The target is the DUF6965 domain-containing protein from Pedobacter, and the binder is an antibody Fv. The site poses a mixed chemical problem. A strand offers greasy side chains and exposed backbone, but charged residues of both signs crowd around it, so a binder must bury hydrophobic surface without leaving charges unpaired.

Every structure and binding effect described here was computed, not measured, and whether any design binds is unknown.

Target sequence: MSIEELEAYFTGINLPDQIELERGVMVMNVPLFLESHLNYVKINPDLRSAEVFIHRLNQLKDRLEELNA
Starting design: VH: QVQLVQSGAEVKKPGASVKVSCRASGYDVTFSPTSWVRQAPGQGLEWMGWILPYVNNIDYSQKLQGRVTMTTDTSTNTVYMELRTLQSDDTAVYYCARNAFFDGSGSDDSGLDVWGQGTTVTVSS VL: DVVMTQSPLSLPVTLGQPASISCRSSQSLVYRDGNTYLNWFQQGPGQSPRRLIYKVSNRASGVPDRFSGSGSGTDFTLKISRVEAEDVGVYYCMQDVQLPHTFGGGTKVEIK

Predicted structure:
Amino acid sequence: MSIEELEAYFTGINLPDQIELERGVMVMNVPLFLESHLNYVKINPDLRSAEVFIHRLNQLKDRLEELNA
Amino acid sequence: QVQLVQSGAEVKKPGASVKVSCRASGYDVTFSPTSWVRQAPGQGLEWMGWILPYVNNIDYSQKLQGRVTMTTDTSTNTVYMELRTLQSDDTAVYYCARNAFFDGSGSDDSGLDVWGQGTTVTVSS
Amino acid sequence: DVVMTQSPLSLPVTLGQPASISCRSSQSLVYRDGNTYLNWFQQGPGQSPRRLIYKVSNRASGVPDRFSGSGSGTDFTLKISRVEAEDVGVYYCMQDVQLPHTFGGGTKVEIK
């Protein structure tokens, strides 16, 4: 998903405090993770590190969909 | 070239600490987990723990919990492993290795795809 | 912890002949994404380990096609179709489906 689509998806979603993104990778503060990743990508859209952050945001979306939040 | 280069051999007394460095080149340590694996003389491989800096995810094997600390210095692209209160059975070759995780670079997503050359730590009285 | 059990512990082989190494896990290595997270490593004498196979059957870059992996669930096999002199060393399986990551005890491959 684009950064705009991801931001729209997360608007109004109930977020857990913590979540496992993938095998042993824990996010200990999901709201902070979400906000920092969205802000970073919006400020730095053309960096390769932004691609990693977008990938991690899509992982968060997929995990939330699995949990049916 | 993706490469991990470790600090040199160490000889320690029981009760001391050792800190091994692992400098990465060709990729950013921030976005992939780095595992530490040790191998006692004539023995197999033992996973010690890992660190993934960008989410502050650090996990240690329960056997070593309380004695091991893993840290990073992103300005030098270096990962550190410190093992405290050394005993003779901590004598081993210590390896750092990159966990293959998807990081936007096209890496595959399983196993330890890059290994350091190893650091021999000898603990003797 | 997931216990990984390899057999045999020692495997003398004749050059040019096949070799087969078994690895069994105490629990399924299938993750919720449907993938099976079983890896194989090779460690030559005096060398660091290198990854041969990931996710059961995928050869790592630069690994010759004489190496193949198979298996499912809890039972896995590494095969070398025709052993070459450079294949000597110790082979390890490893699971990275859950923490702590755990290795098998190793299988030493020697030329007889």
């Amino acid at each position: 998903m684009s950064i705009e689509e991801l931001e729209a998806y997360f608007t109004g979603i109930n977020l857990p405090d913590q979540i496992e993104l993938e095998r042993g990778v824990m996010v200990m503060n999901v709201p902070l993770f979400l906000e920092s990743h969205l802000n970073y990508v919006k400020i730095n859209p053309d960096l390769r590190s932004a691609e990693v952050f977008i990938h991690r945001l899509n992982q968060l979306k997929d995990r939330l969909e699995e949990l049916n939040a | 070239q993706v490469q991990l280069v470790q600090s040199g051999a160490e000889v320690k007394k029981p009760g001391a600490s050792v800190k091994v460095s692992c400098r990465a080149s060709g990729y950013d340590v921030t976005f992939s987990p780095t595992s530490w694996v040790r191998q006692a003389p004539g023995q197999g491989l033992e996973w010690m723990g890992w660190i993934l800096p960008y989410v502050n995810n650090i996990d240690y094997s329960q056997k070593l919990q309380g004695r091991v600390t893993m840290t990073t210095d992103t300005s030098t692209n270096t990962v550190y492993m410190e093992l405290r209160t050394l005993q003779s059975d901590d004598t081993a070759v210590y390896y750092c290795a990159r966990n293959a995780f998807f990081d936007g670079s096209g890496s595959d997503d399983s196993g330890l795809d890059v290994w350091g050359q190893g650091t021999t730590v000898t603990v003797s009285s | 912890d997931v216990v990984m059990t390899q057999s045999p512990l020692s495997l003398p082989v004749t050059l040019g002949q096949p070799a087969s190494i078994s690895c069994r896990s105490s629990q399924s290595l299938v993750y919720r994404d449907g993938n099976t997270y079983l890896n194989w490593f090779q460690q030559g004498p005096g060398q660091s380990p290198r990854r041969l196979i990931y996710k059961v059957s995928n050869r790592a870059s630069g690994v010759p096609d004489r190496f193949s992996g198979s298996g499912s669930g809890t039972d896995f096999t590494l095969k070398i179709s025709r052993v070459e002199a450079e294949d000597v060393g110790v082979y390890y399986c490893m699971q990275d489906v859950q923490l702590p990551h755990t290795f098998g005890g190793g299988t030493k491959v020697e030329i007889k």

HC and LC mark the binder's heavy and light chains, numbered sequentially along each chain shown; residues without a prefix belong to the target. The strand residues E20, E22, V25 and V27 and the loop residues R23 and G24 face helices carrying F33, H37, V52, F53, R56, R63 and E66. The starting design was the first lead.

## Candidate 1: HC F101D

The substitution HC F101D, in CDR-H3, left the ranking about where it was, so the lead stayed unchanged. HC F101 had lain against E22 and V25; the aspartate made no lasting contact with the target. The aromatic contact probably contributed little on its own.

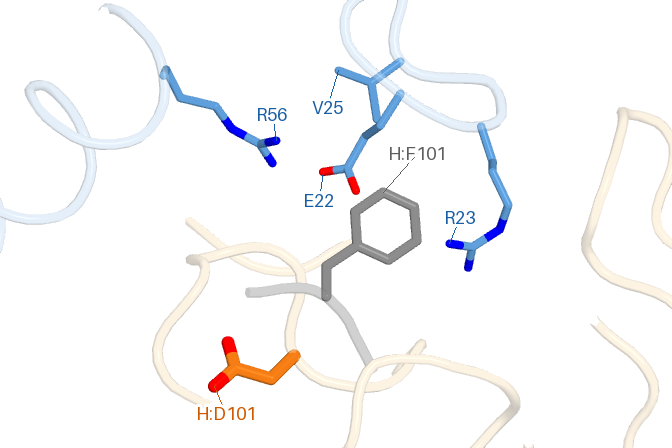
HC F101D in close-up, with the old side chain in gray, the new one in orange and target residues E22, R23, V25 and R56 in blue. Throughout, dashed lines are the polar contacts of just the one model drawn; the description keeps to bonds found in a majority of the models.

## Candidate 2: HC F101L

At the same position, HC F101L also ranked roughly level with the current lead and was not carried forward. Leucine grazed E22, R23 and V25, while the backbone hydrogen bond from HC D109 to R23 disappeared. With both leucine and aspartate tolerated, this position seems permissive.

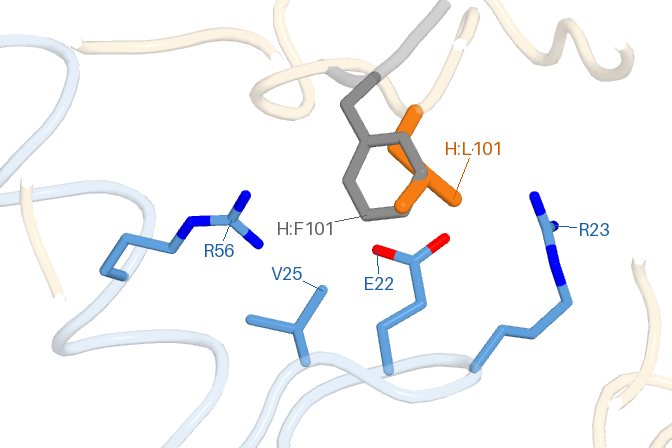
HC F101L in close-up, with E22, R23, V25 and R56.

## Candidate 3: HC F102H, HC D103W and LC R32Y

Three substitutions came together here: HC F102H and HC D103W in CDR-H3, and LC R32Y in CDR-L1. The candidate ranked far lower, and the lead stood. HC F102 had rested against H55, HC D103 had touched nothing steadily, and LC R32 had formed salt bridges with E20 and E66 despite the nearby positive charge of R63. The new complex could not be placed reliably. Tyrosine cannot replace arginine's charge, a plausible contributor, but the three effects cannot be separated.

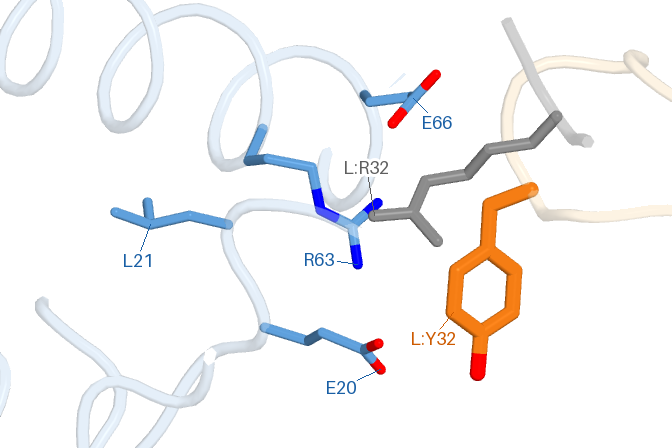
LC R32Y in close-up, with E20, L21, R63 and E66.

## Candidate 4: HC W50N

HC W50N, in CDR-H2, was expected to be a weaker binder than the current lead, which was kept. The tryptophan had covered G24. No trustworthy position emerged for the asparagine, whose small polar side chain probably could not replace that broad aromatic surface.

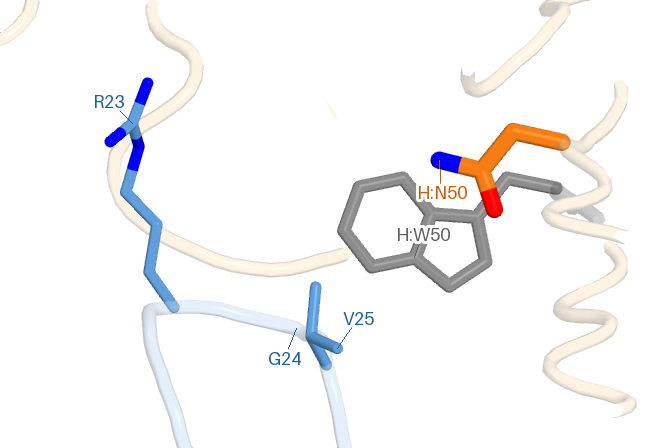
HC W50N in close-up, with R23, G24 and V25.

## Candidate 5: LC D96Y

Replacing an acid with an aromatic in CDR-L3, LC D96Y ranked lower, and the lead did not change. LC D96 had met R23 twice, through a side-chain salt bridge and a backbone hydrogen bond. The tyrosine's pose was uncertain, but the lost negative charge offers a likely reason.

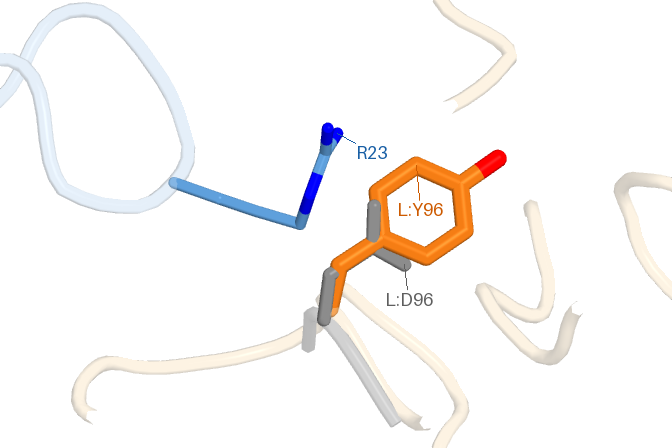
LC D96Y in close-up, with R23.

## Candidate 6: HC L52R

With HC L52R, in CDR-H2, the candidate fell far below the current lead and was set aside. The leucine had sat against V25. The arginine could not be modelled with confidence, though a positive charge is a poor match for that hydrophobic neighbor.

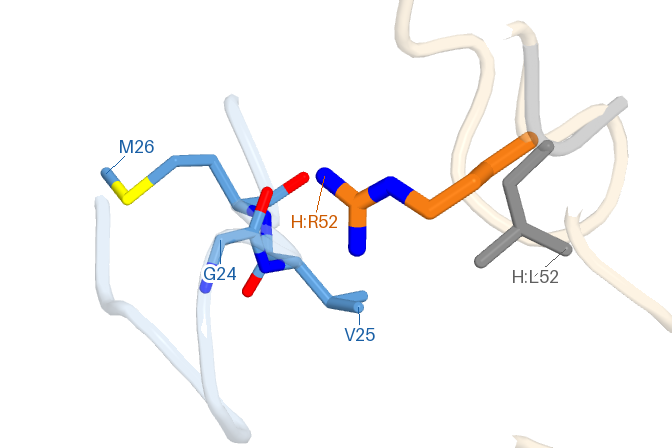
HC L52R in close-up, the variant laid onto the earlier design's pose, with G24, V25 and M26.

## Candidate 7: HC Y54Q

HC Y54Q, also in CDR-H2, ranked higher and became the current lead. The tyrosine had lain against H37 and R56 and hydrogen-bonded to R56. Glutamine kept that hydrogen bond, added one to H37 and rested against F53, while HC W50 newly reached V25. A compact polar side chain that satisfies both H37 and R56 may explain the predicted gain.

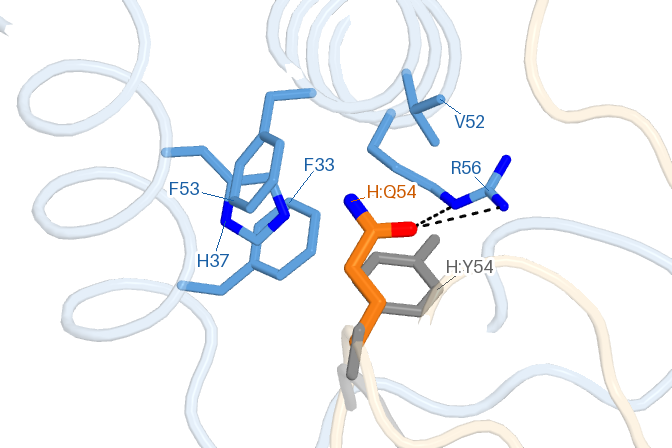
HC Y54Q in close-up, with F33, H37, V52, F53 and R56.

## Candidate 8: HC F101W, HC F102R and LC Y31T

This candidate joined HC F101W and HC F102R in CDR-H3 with LC Y31T in CDR-L1. It ranked far lower, so the lead carrying HC Q54 remained. HC F101 had contacted E22 and V25, HC F102 had contacted H55, and LC Y31 had covered R23 while its side chain hydrogen-bonded to that residue's backbone. None of the replacements settled into a dependable pose. Threonine's lack of an aromatic ring could have mattered, but no single substitution can be blamed.

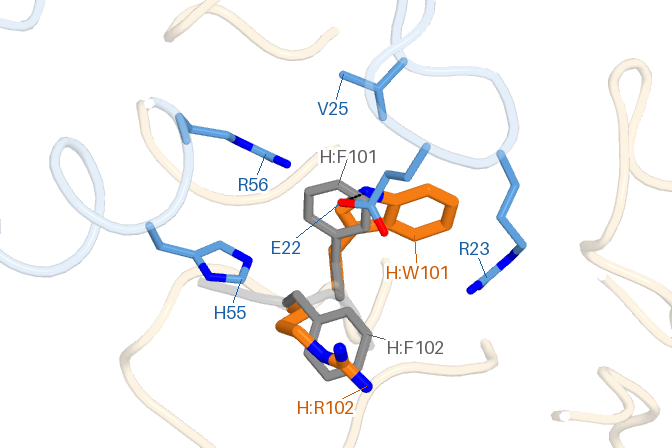
HC F101W and HC F102R in close-up, with E22, R23, V25, H55 and R56.

## Candidate 9: LC L99Y

LC L99Y, in CDR-L3, was predicted to be a much weaker binder, and the lead held. Yet the tyrosine still rested against G24, as the leucine had, and LC Y37 even gained a hydrogen bond to R23. The contacts do not explain the drop.

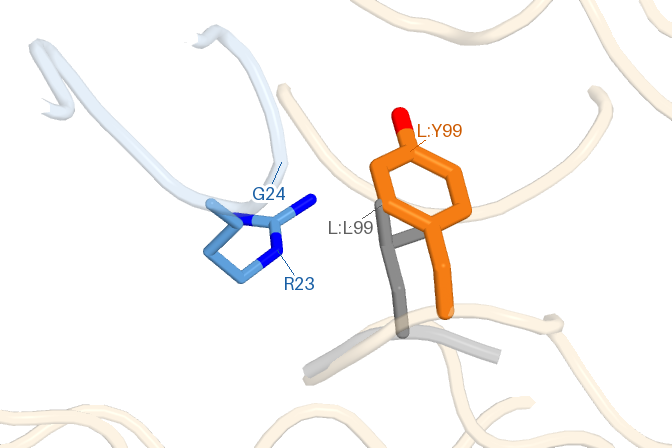
LC L99Y in close-up, with R23 and G24.

## Candidate 10: HC F31L, HC L52V and HC D109H

HC F31L in CDR-H1, HC L52V in CDR-H2 and HC D109H in CDR-H3 were introduced together. The candidate ranked higher, and all three joined HC Q54 in the new lead. HC L31 kept the contacts with S49 and V52 but gave up F53. HC V52 met V25 only lightly, and HC H109 touched R23 without the backbone hydrogen bond that HC D109 had made. Meanwhile HC V55 reached V25 and V27. That added hydrophobic contact may have helped, but credit cannot be divided among the three.

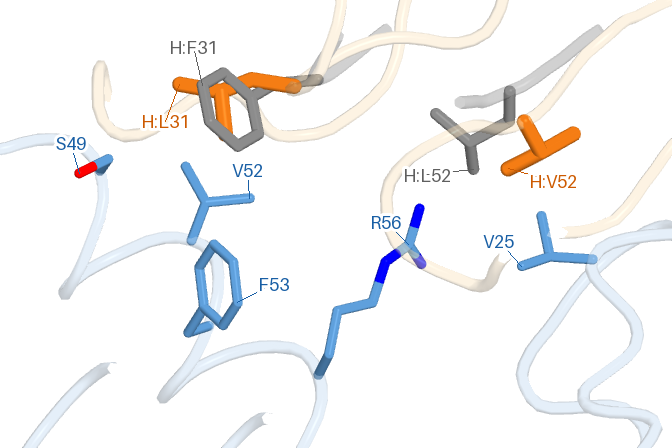
HC F31L and HC L52V in close-up, with V25, S49, V52, F53 and R56.

## Candidate 11: LC D96Q

Back in CDR-L3, LC D96Q ranked far below the current lead and was dropped. In the lead, LC D96 still paired with R23 by salt bridge and backbone hydrogen bond. Glutamine, whose placement was unclear, is polar but neutral. As with LC D96Y, the missing negative charge is the likely problem.

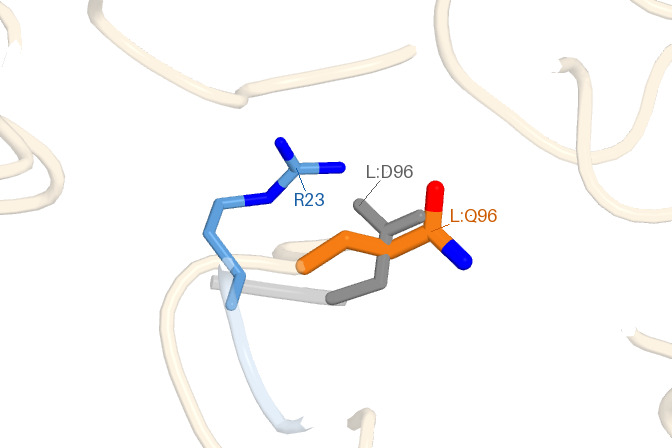
LC D96Q in close-up, with R23.

## Candidate 12: HC F102H

Tested alone this time, HC F102H was expected to bind more weakly than the lead, which was retained. The phenylalanine had contacted V52 and H55; the histidine held on to H55 only. Losing hydrophobic contact with V52 is a reasonable explanation.

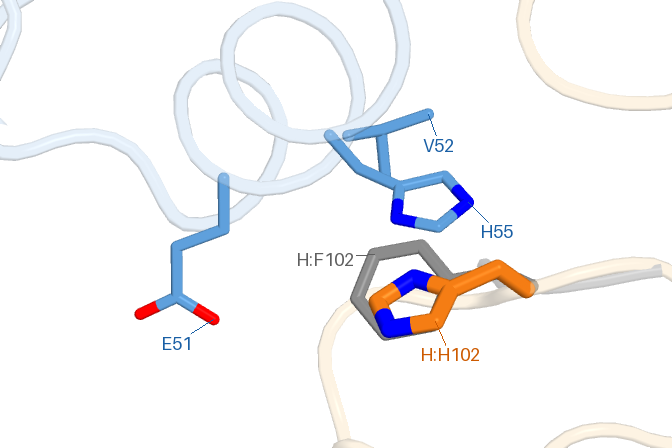
HC F102H in close-up, with E51, V52 and H55.

## Candidate 13: LC Y37R

LC Y37R, in CDR-L1, dropped far down the ranking, leaving the lead in place. The tyrosine had lain against R23. Although the arginine's pose was not reliable, putting a second positive charge beside R23 would be expected to cause repulsion.

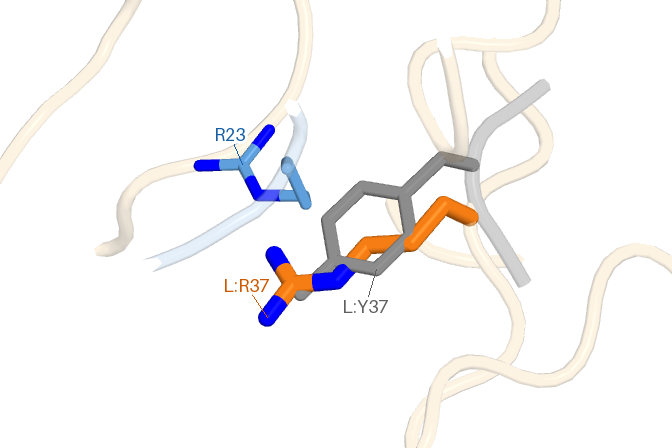
LC Y37R in close-up, with R23.

## Candidate 14: HC S32L

HC S32L, in CDR-H1, ranked higher and was carried forward into a new lead. Neither the serine nor the leucine made a steady contact with the target, so the interface offers no explanation for the improvement.

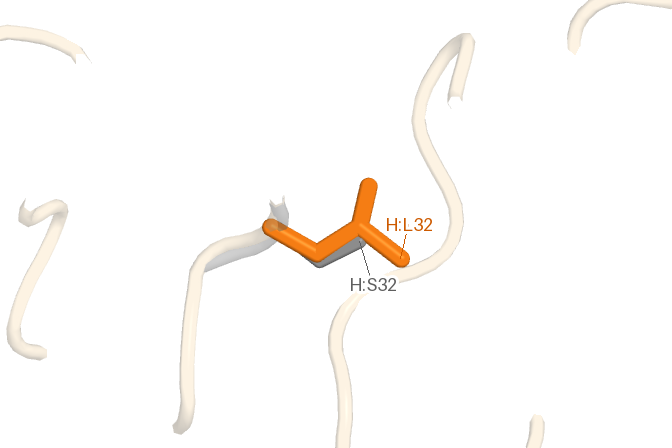
HC S32L in close-up, with no target residue near enough to be drawn.

## Candidate 15: HC V55F, HC G104D and HC D108Y

The next combination was HC V55F in CDR-H2 with HC G104D and HC D108Y in CDR-H3. It ranked far lower, and the lead stayed as it was. HC V55 had nestled among V25, V27 and F33, HC G104 had skimmed R48, E51 and V52, and HC D108 had no steady partner. The model did not settle on a convincing pose. Phenylalanine may be too large for the space valine filled, but the other two changes could equally be responsible.

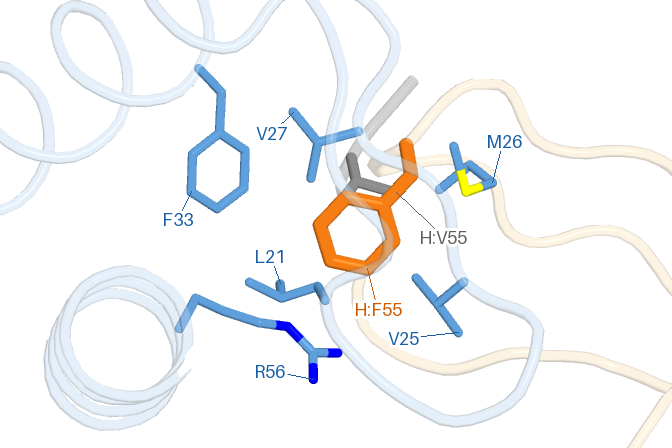
HC V55F in close-up, with L21, V25, M26, V27, F33 and R56.

## Candidate 16: LC V97A

LC V97A, in CDR-L3, made little difference to the ranking and was not adopted. Valine and alanine both touched R23 only lightly, which fits the small effect. Elsewhere, LC Y31 gained a hydrogen bond to E20, while HC W50 lost contact with V25 and HC Q54 with V52.

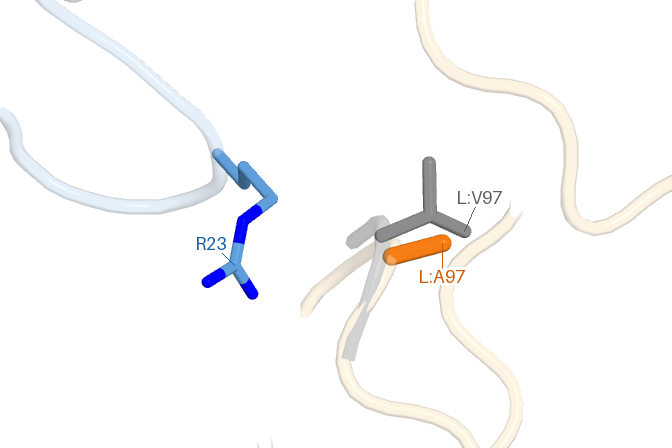
LC V97A in close-up, with R23.

## Candidate 17: LC Y31E

LC Y31E, in CDR-L1, was predicted to bind far more weakly, so the lead was kept. The tyrosine had rested against E22 and R23, its side chain hydrogen-bonding to the backbone of R23. No secure pose was found for the glutamate. It could in principle attract R23, but it lacks the aromatic surface, which probably mattered more.

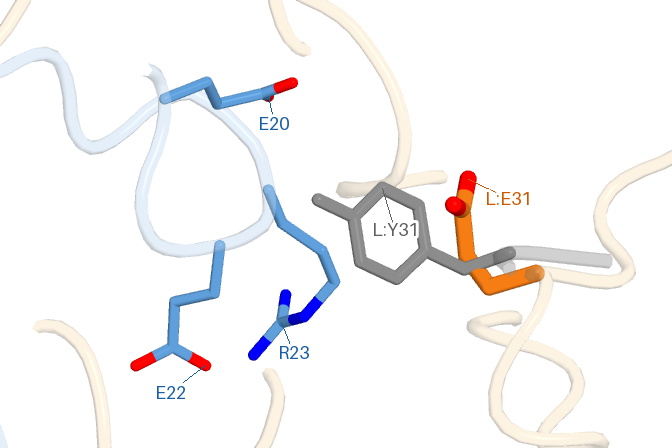
LC Y31E in close-up, the variant laid onto the earlier design's pose, with E20, E22 and R23.

## Candidate 18: HC G104F

HC G104F, in CDR-H3, ranked far lower and was not carried forward. Phenylalanine gained real contact with E51 and V52, where glycine had only brushed past, and HC Q54 gained contact with R56. However, HC Q54 lost V52, and the HC N57 side chain lost its hydrogen bond to the backbone of M26. The bulk at HC 104 may have disturbed these neighbors.

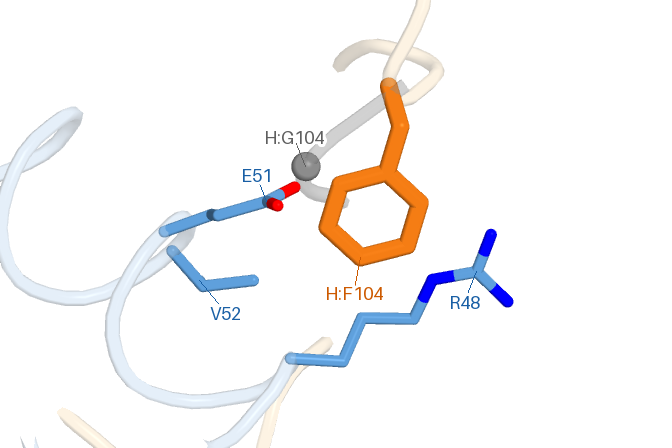
HC G104F in close-up, the old binder laid onto the new pose, with R48, E51 and V52.

## The final design

The overall best was the lead from candidate 14, carrying HC F31L, HC S32L, HC L52V, HC Y54Q and HC D109H. It ranked far higher than the starting design, with a confidently predicted interface.

Final design: VH: QVQLVQSGAEVKKPGASVKVSCRASGYDVTLLPTSWVRQAPGQGLEWMGWIVPQVNNIDYSQKLQGRVTMTTDTSTNTVYMELRTLQSDDTAVYYCARNAFFDGSGSDHSGLDVWGQGTTVTVSS VL: DVVMTQSPLSLPVTLGQPASISCRSSQSLVYRDGNTYLNWFQQGPGQSPRRLIYKVSNRASGVPDRFSGSGSGTDFTLKISRVEAEDVGVYYCMQDVQLPHTFGGGTKVEIK

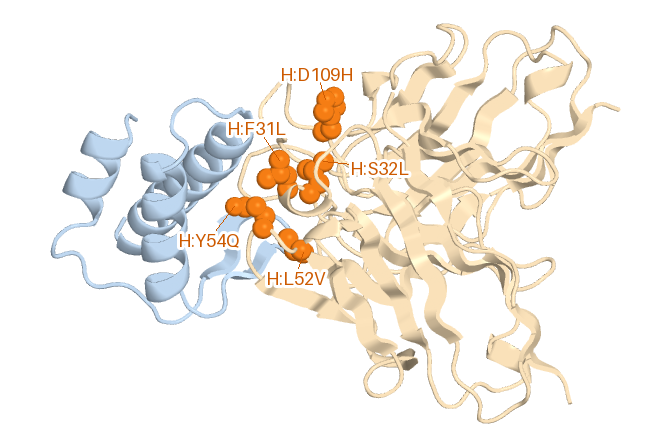
The whole final complex, with the target in pale blue, the binder in pale orange and the side chains that differ from the start as orange spheres.

## What this target wants from a binder

Around R23, the predictions favor an acid at LC 96 and tyrosines at LC 31 and LC 37. Neutral replacements at LC 96 and an added positive charge at LC 37 were both unfavorable. LC R32 suits E20 and E66, though its replacement was tested only in combination.

Along the strand, they favor tryptophan at HC 50, a small aliphatic residue at HC 52 rather than a charged one, and leucine at LC 99. Valine at HC 55 fits V25, V27 and F33; the case against phenylalanine there is confounded by its companions.

Over the helices, glutamine at HC 54 serves H37 and R56, phenylalanine at HC 102 covers V52 and H55, and glycine at HC 104 avoids bulk. HC 101 and LC 97 tolerated the single changes tried. Leucine at HC 32 is favored without a contact-based reason, and the separate contributions of HC L31, HC V52 and HC H109 remain unresolved.